Designing a minibinder against an IS116/IS110/IS902-family transposase domain

The target was the C-terminal domain-containing protein of an IS116/IS110/IS902-family transposase from Gammaproteobacteria, and the sequence used may be one domain of it. Transposases of this kind help mobile DNA elements move within genomes.

Target sequence: MQAITRFDDEIKTLYKQHSDRAIFDSLPGAGPQLAPRLLAAMGSNRDRYKCAADIQKYAGIAPVTERSGKKEWIHWRYSCTKFLRQTFVEWAGLSVRYSFWAKAYYRQQEAKGKPHNTIIRSLAFKWIRILFRCWKTHTPYDESTYLIALKSKGSPLLKFAVESEL

The site was formed mostly by helices, with loops at its edge. Its greasy part included the target's Phe7, Ile11, Leu14, Leu39, Ala40 and Phe83. Around it lay positive charges (Arg6, Arg48, Arg77, Lys82) and polar loop residues such as His18, Ser44 and Asn45.

The binder was a 75-residue minibinder with three helices. Helix 1 supplied most of the contacts, the loop before it reached toward Asn45 and Arg48, and helices 2 and 3 added contacts at the edges.

Starting binder: QDFTLEDILLFFLAQMYFYLKKRKNDDDDDDDDLEVAEELLKEFKKRMKEYEEENGEDTDESKKKVEKLFYEAVQ

Structures and binding changes alike came from a model's predictions, and nothing was tested at the bench. Each step applied one or more substitutions to the incumbent, the best design so far, and only a design predicted to be better replaced it.

Step 1. Mutant: glutamine 1 to aspartate, with glutamate 6 to glutamine; predicted classification: affinity-neutral. The starting design stayed the incumbent. In the leading loop, the backbone of the binder's Gln1 had hydrogen-bonded to the target's Asn45, and Asp1 held no lasting contact. At the head of helix 1, Glu6 had rested against the target's His18. Gln6 kept that contact and added a hydrogen bond to the backbone of Leu14. One contact gained for one lost may be why the balance did not move.

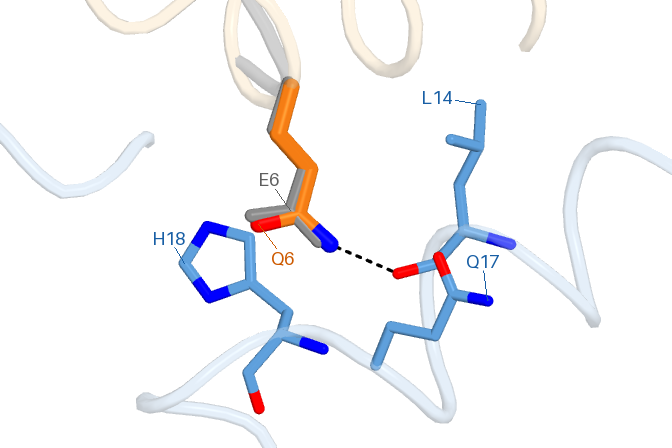
Glutamate 6 to glutamine on the binder, old side chain gray and new one orange, with the target's Leu14, Gln17 and His18 in blue. Dashes in these pictures mark polar contacts in a single prediction; the text follows the consensus of the predictions, so the two can differ.

Step 2. If phenylalanine 3 to glutamate, glutamine 15 to glutamate and glutamate 43 to aspartate are applied together to the binder, binding is predicted to go up. The triple mutant became the incumbent. In the loop, Phe3 had lain on the target's Asn45 and Arg48, and Glu3 formed a salt bridge with Arg48. On helix 1, Gln15 had touched only Phe83. Glu15 kept that contact, bridged to Arg77 and hydrogen-bonded to Ser79 and the backbone of Cys80. On helix 2, Glu43 had leaned on Trp76, whereas Asp43 paired with Arg77. New acids facing arginines probably helped, but the step does not show how much each one contributed.

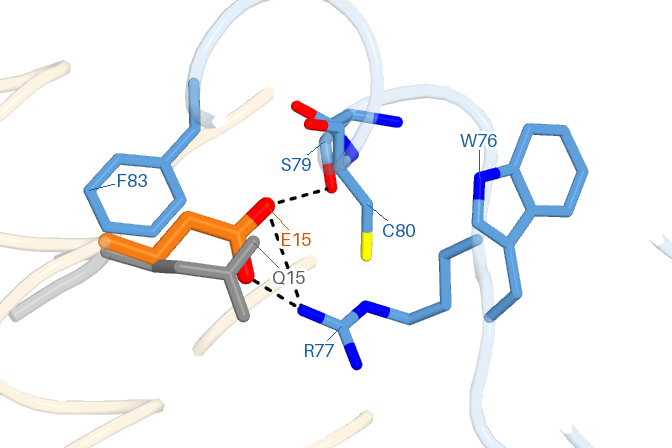
Glutamine 15 to glutamate on the binder, with the target's Trp76, Arg77, Ser79, Cys80 and Phe83.

Step 3. Change: aspartate 7 to serine, leucine 9 to lysine and glutamate 15 to aspartate. Predicted effect on the binder's hold on the target: much looser. The incumbent was kept. All three positions are on helix 1. Asp7 had hydrogen-bonded to the target's His18 and Ser44 and packed against Gly43 and Ser44; Ser7 kept hydrogen bonds to both partners but lost the packing. Lys9 lay against Leu14, which Leu9 had only grazed. Asp15 kept Phe83 but lost Arg77, Ser79 and Cys80, perhaps because its side chain is shorter than glutamate's.

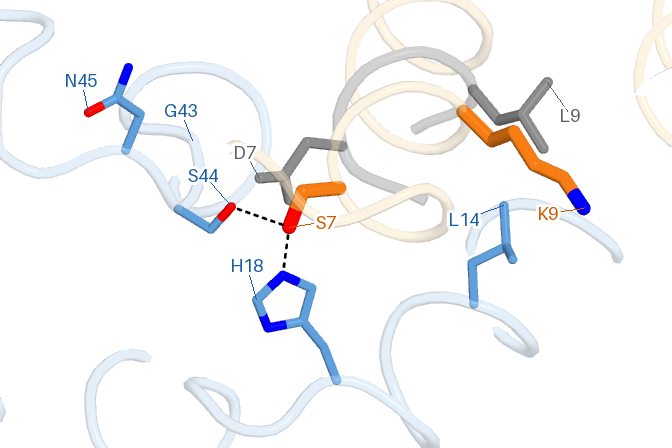
Aspartate 7 to serine and leucine 9 to lysine on the binder, with the target's Leu14, His18, Gly43, Ser44 and Asn45.

Step 4. Binding of the target by this binder after alanine 14 to methionine and tyrosine 19 to tryptophan was predicted to deteriorate, and the incumbent remained in place. Both residues are on helix 1. Ala14 had touched the target's Phe83, and the larger Met14 also reached Ile11, Arg37 and Ala40. Tyr19 had hydrogen-bonded to the backbone of Ser79 and packed on Ser79 and Lys82, while Trp19 found no stable partner. Elsewhere, Glu3 lost its bridge to Arg48. The extra contacts of Met14 evidently did not make up for these losses.

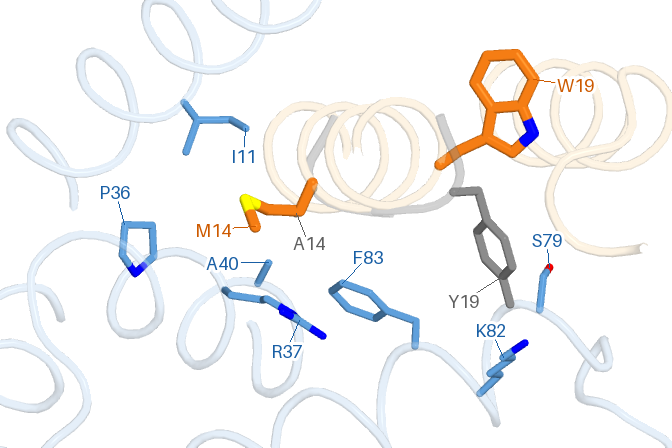
Alanine 14 to methionine and tyrosine 19 to tryptophan on the binder, with the target's Ile11, Pro36, Arg37, Ala40, Ser79, Lys82 and Phe83.

Step 5. Scored glutamate 3 to glutamine with aspartate 7 to glycine. Predicted verdict: a large loss, so the incumbent did not change. In the loop, Glu3 had bridged to the target's Arg48; the uncharged Gln3 only skimmed Gly43, Ser44 and Asn45. On helix 1, Gly7 lacked the side chain that had bonded to His18 and Ser44, and it scarcely met His18. Losing an acid at both places plausibly weakened this edge, though the two effects cannot be separated.

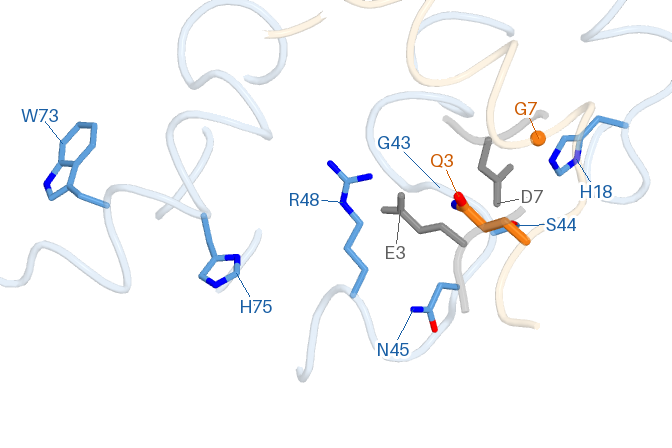
Glutamate 3 to glutamine and aspartate 7 to glycine on the binder, with the target's His18, Gly43, Ser44, Asn45, Arg48, Trp73 and His75.

Step 6. Should aspartate 7 to glutamine, glutamate 15 to methionine and tyrosine 17 to phenylalanine be adopted, the target is predicted to be held more weakly. The incumbent stood. On helix 1, Gln7 kept a hydrogen bond to the target's His18 and its packing on Gly43 and Ser44, but lost the hydrogen bonds to Ser44. Met15 rested on Cys80 and Phe83, without the bridge to Arg77 that Glu15 had made. Phe17 touched the same residues as Tyr17 had: Ile4, Phe7, Asp8 and Ile11. The lost polar contacts at 7 and 15 are therefore likelier causes than the change at 17.

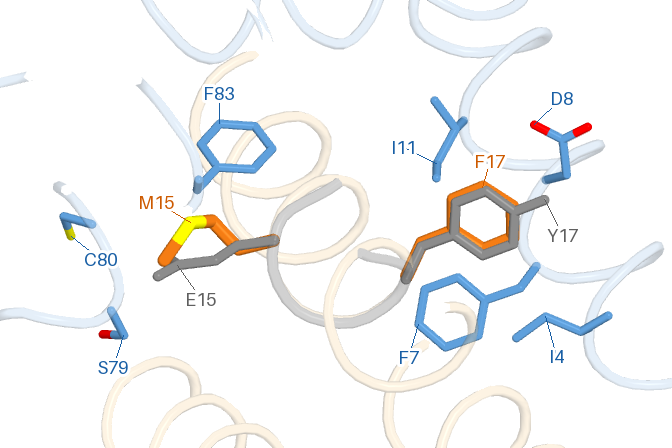
Tyrosine 17 to phenylalanine and glutamate 15 to methionine on the binder, with the target's Ile4, Phe7, Asp8, Ile11, Ser79, Cys80 and Phe83.

Step 7. Mutant: glutamine 1 to arginine, aspartate 7 to glycine and tyrosine 19 to glutamate; predicted classification: strongly affinity-reducing. The incumbent carried on. Gln1, in the loop, had only brushed the target's Asn45 and Asp47, and Arg1 held nothing. Gly7 again gave up the bonds to His18 and Ser44, keeping just a slight touch on His18. Glu19 lost Tyr19's contacts with Ser79 and Lys82. With so little at stake at position 1, the two helix 1 positions probably mattered more.

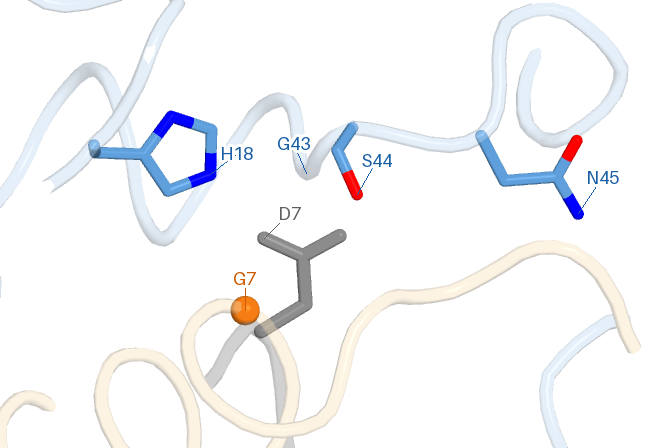
Aspartate 7 to glycine on the binder, with the target's His18, Gly43, Ser44 and Asn45.

Step 8. If methionine 16 to arginine and arginine 47 to glycine are applied to the binder, binding is predicted to go down sharply. The incumbent was retained. Met16, on helix 1, had packed against the target's Phe7, and Arg16 made no enduring contact. On helix 2, Arg47 had lain on His75, which Gly47 could not reach. A charged side chain suits a greasy neighbor like Phe7 poorly, which may account for part of the drop.

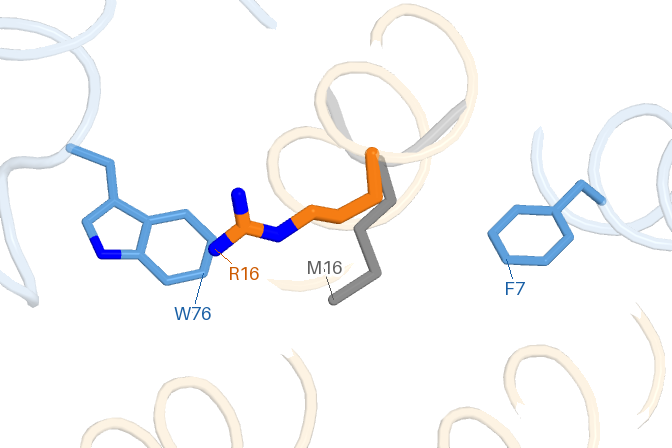
Methionine 16 to arginine on the binder, with the target's Phe7 and Trp76.

Step 9. Change: phenylalanine 11 to glutamine and aspartate 43 to glutamate. Predicted effect on the binder's hold on the target: looser. The incumbent was unchanged. Phe11, on helix 1, had sat among the target's Ala40, Ala41, Trp73, Cys80 and Phe83; Gln11 exchanged all of these for a hydrogen bond to Arg48. On helix 2, Glu43 lost the salt bridge that Asp43 had made with Arg77. Replacing an aromatic ring with a polar chain in largely greasy surroundings was probably costly.

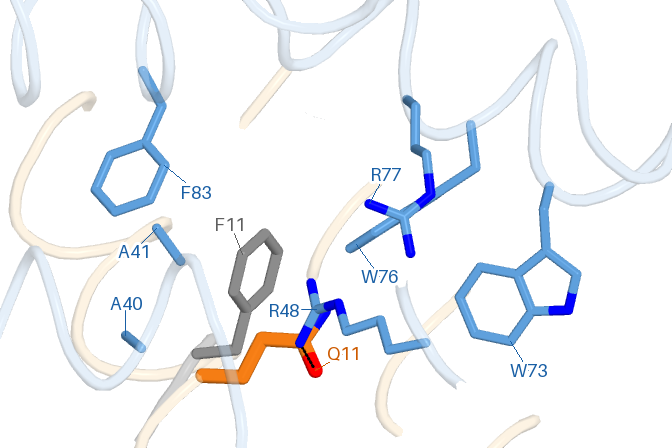
Phenylalanine 11 to glutamine on the binder, with the target's Ala40, Ala41, Arg48, Trp73, Trp76, Arg77 and Phe83.

Step 10. Binding of the target by this binder after phenylalanine 12 to tyrosine and glutamate 72 to histidine was predicted to remain comparable, so the incumbent was not replaced. On helix 1, Phe12 had packed on the target's Arg77, and Tyr12 moved to Ile74. On helix 3, Glu72 had bridged to Arg6, and His72 held no steady partner. Glu3 meanwhile gained contacts with Asn45 and Trp73, which may have offset the lost bridge.

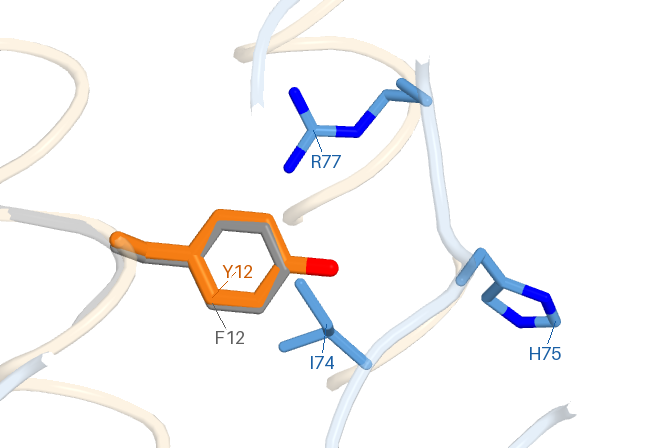
Phenylalanine 12 to tyrosine on the binder, with the target's Ile74, His75 and Arg77.

Step 11. Scored glutamine 1 to alanine with leucine 20 to histidine. Predicted verdict: loss. The incumbent held its place. Ala1, in the loop, gave up only Gln1's faint touch on the target's Asn45 and Asp47. On helix 1, Leu20 had packed on Phe7, whereas His20 rested on Ile4 instead. Glu15 also lost its hydrogen bonds to Ser79 and Cys80. Histidine is more polar than leucine, so it was probably a poorer match for this greasy patch.

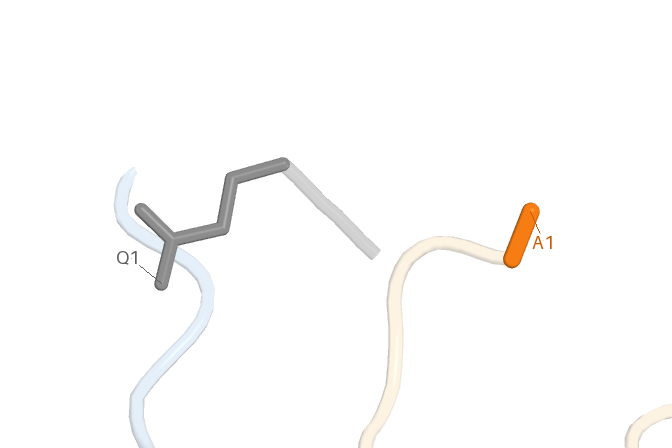
Glutamine 1 to alanine, with the old binder laid onto the new pose; no target residue is close enough to be drawn.

Step 12. Should aspartate 2 to tryptophan, leucine 69 to valine and phenylalanine 70 to methionine be adopted, the target is predicted to be held more weakly. The incumbent was kept. In the loop, Trp2 did little more than graze the target's Asn45 and Asp47. On helix 3, Val69 stayed on Arg6 and Phe7 as Leu69 had, and Met70 gained a contact with Phe7. The substituted positions therefore do not explain the result. Losses appeared elsewhere: Lys65 gave up its bridge to Glu10, and Glu15 its hydrogen bonds.

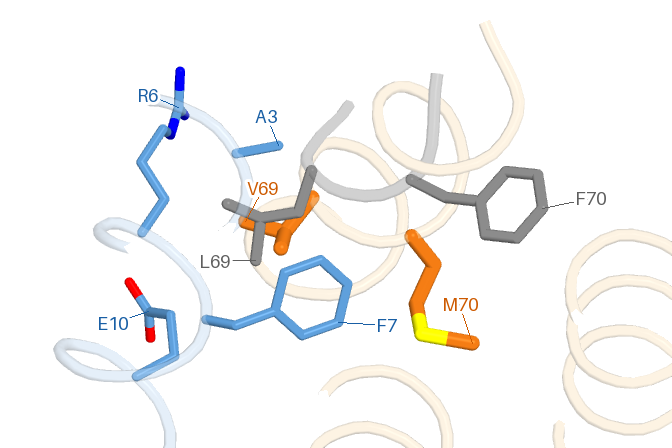
Leucine 69 to valine and phenylalanine 70 to methionine on the binder, with the target's Ala3, Arg6, Phe7 and Glu10.

Step 13. Mutant: glutamate 15 to glutamine, leucine 40 to isoleucine and arginine 47 to glutamate; predicted classification: affinity-neutral. The incumbent stayed. Gln15 kept only the target's Phe83, losing the bridge to Arg77 and the hydrogen bonds to Ser79 and Cys80. On helix 2, Ile40 lost a marginal touch on Arg77 and Ser79, and Glu47 lost His75. Glu3 gained a hydrogen bond to Asn45. So many losses would suggest weaker binding, and the contacts do not explain why none was predicted.

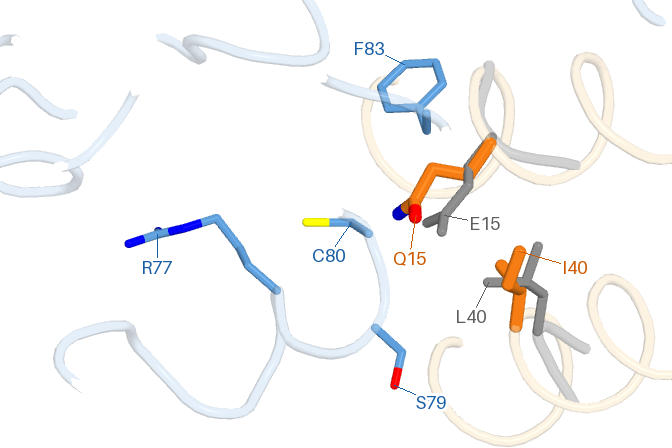
Glutamate 15 to glutamine and leucine 40 to isoleucine on the binder, with the target's Arg77, Ser79, Cys80 and Phe83.

Step 14. If leucine 10 to methionine, glutamate 15 to tryptophan and aspartate 29 to tryptophan are applied to the binder, binding is predicted to go down. The incumbent remained. On helix 1, Met10 kept the target's Leu14 and Ala40 and picked up Tyr15 and Pro36, but lost Ile11 and Leu39. Trp15 lay on Ser79, Cys80 and Phe83 without any bridge to Arg77. Position 29, in a loop, made no contact before or after. Tyr19 also lost its hold on Ser79 and Lys82, possibly because the bulky Trp15 disturbed the area.

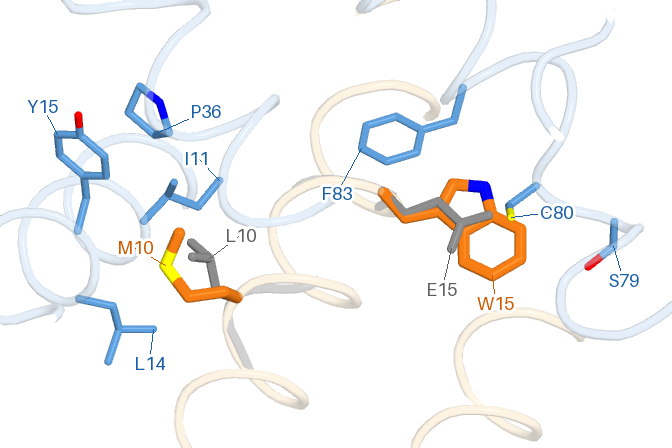
Leucine 10 to methionine and glutamate 15 to tryptophan on the binder, with the target's Ile11, Leu14, Tyr15, Pro36, Ser79, Cys80 and Phe83.

Step 15. Change: threonine 4 to arginine and leucine 40 to isoleucine. Predicted effect on the binder's hold on the target: tighter. This design became the new incumbent. Thr4, in the loop, had just touched the target's Ser44; Arg4 made similarly light contact with His18, Ser19 and Ser44. Ile40, on helix 2, met Arg77 and Ser79 as faintly as Leu40 had. Nearby, Glu3 gained a hydrogen bond to Asn45 and packing on Asn45 and Trp73. It had gained the same contacts in step 10 without a better ranking, so the contacts only partly account for the improvement.

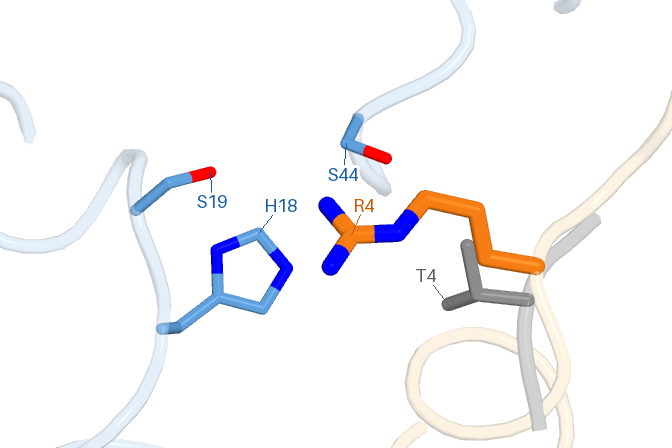
Threonine 4 to arginine on the binder, with the target's His18, Ser19 and Ser44.

Step 16. Binding of the target by this binder after glutamate 6 to aspartate, leucine 13 to glutamine and alanine 14 to glutamate was predicted to deteriorate badly. The incumbent from step 15 stood. All three positions are on helix 1. Glu6 had met the target's His18, Leu13 had packed on Phe7 and Ile11, and Ala14 on Phe83. The model could not place the mutant reliably, so its new contacts cannot be read. Putting polar and charged groups at 13 and 14, against greasy residues, is a plausible cause.

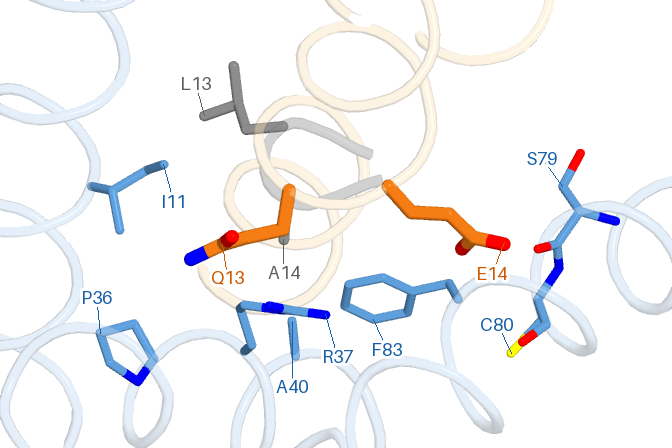
Leucine 13 to glutamine and alanine 14 to glutamate on the binder, with the target's Ile11, Pro36, Arg37, Ala40, Ser79, Cys80 and Phe83.

Step 17. Scored glutamate 6 to asparagine with leucine 20 to alanine. Predicted verdict: a large loss, and the incumbent was not displaced. On helix 1, Asn6 was left with weak touches on the target's Leu14 and His18. Ala20 lost Phe7 and only grazed Ile4, probably because its side chain is so small. Glu3 also lost its bridge to Arg48 and its contacts with Asn45.

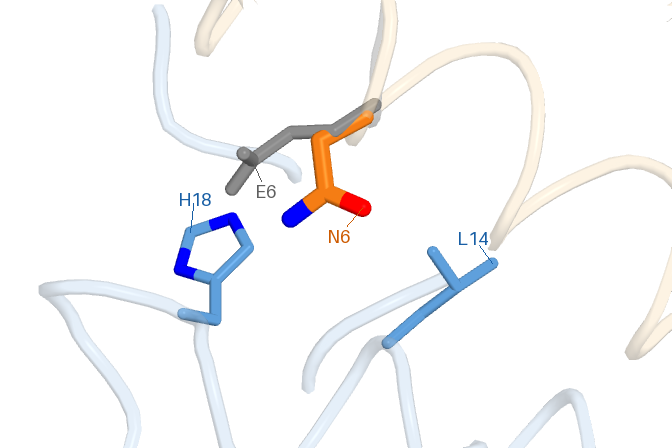
Glutamate 6 to asparagine on the binder, with the target's Leu14 and His18.

The best design overall was therefore the one from step 15. It differed from the start by phenylalanine 3 to glutamate, threonine 4 to arginine, glutamine 15 to glutamate, leucine 40 to isoleucine and glutamate 43 to aspartate, and it was predicted to bind better than the start.

Final binder: QDERLEDILLFFLAEMYFYLKKRKNDDDDDDDDLEVAEEILKDFKKRMKEYEEENGEDTDESKKKVEKLFYEAVQ

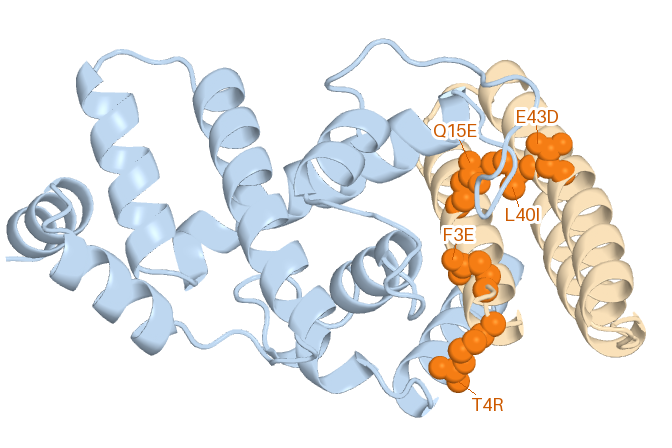
The whole final complex, target pale blue and binder pale orange, with the side chains that differ from the start as orange spheres.

What this target wants from a binder, according to the predictions, is a greasy helix 1 with acids placed around it. Leu10, Phe11, Leu13, Ala14, Met16 and Leu20 covered the target's hydrophobic patch around Phe7, Ile11, Ala40 and Phe83. Every step that put a polar or charged residue at 11, 13, 14, 16 or 20 was predicted to lose, though always alongside other substitutions. Extra bulk was no safe remedy, since methionine at 14 and tryptophan at 15 also appeared in losing steps. Position 12 seemed to accept either phenylalanine or tyrosine.

At the polar edge, the predictions favored aspartate at 7, facing His18 and Ser44: serine, glutamine and glycine there all came in losing steps. They also favored tyrosine at 19, near Ser79 and Lys82. Acids suited the arginines, with Glu3 facing Arg48 and Asp43 facing Arg77. Glu15 also faced Arg77, but its value is less certain, because glutamine there came in a step that ranked level. Glu72's bridge to Arg6 likewise looked dispensable. Glutamine was tolerated at 6, while aspartate and asparagine appeared only in steps with large predicted losses. The things to avoid are glycine at 7, polar or charged groups against the greasy patch, and the loss of acids facing Arg48 and Arg77 without a replacement contact. Most substitutions were tried in company, so these remain leanings rather than rules.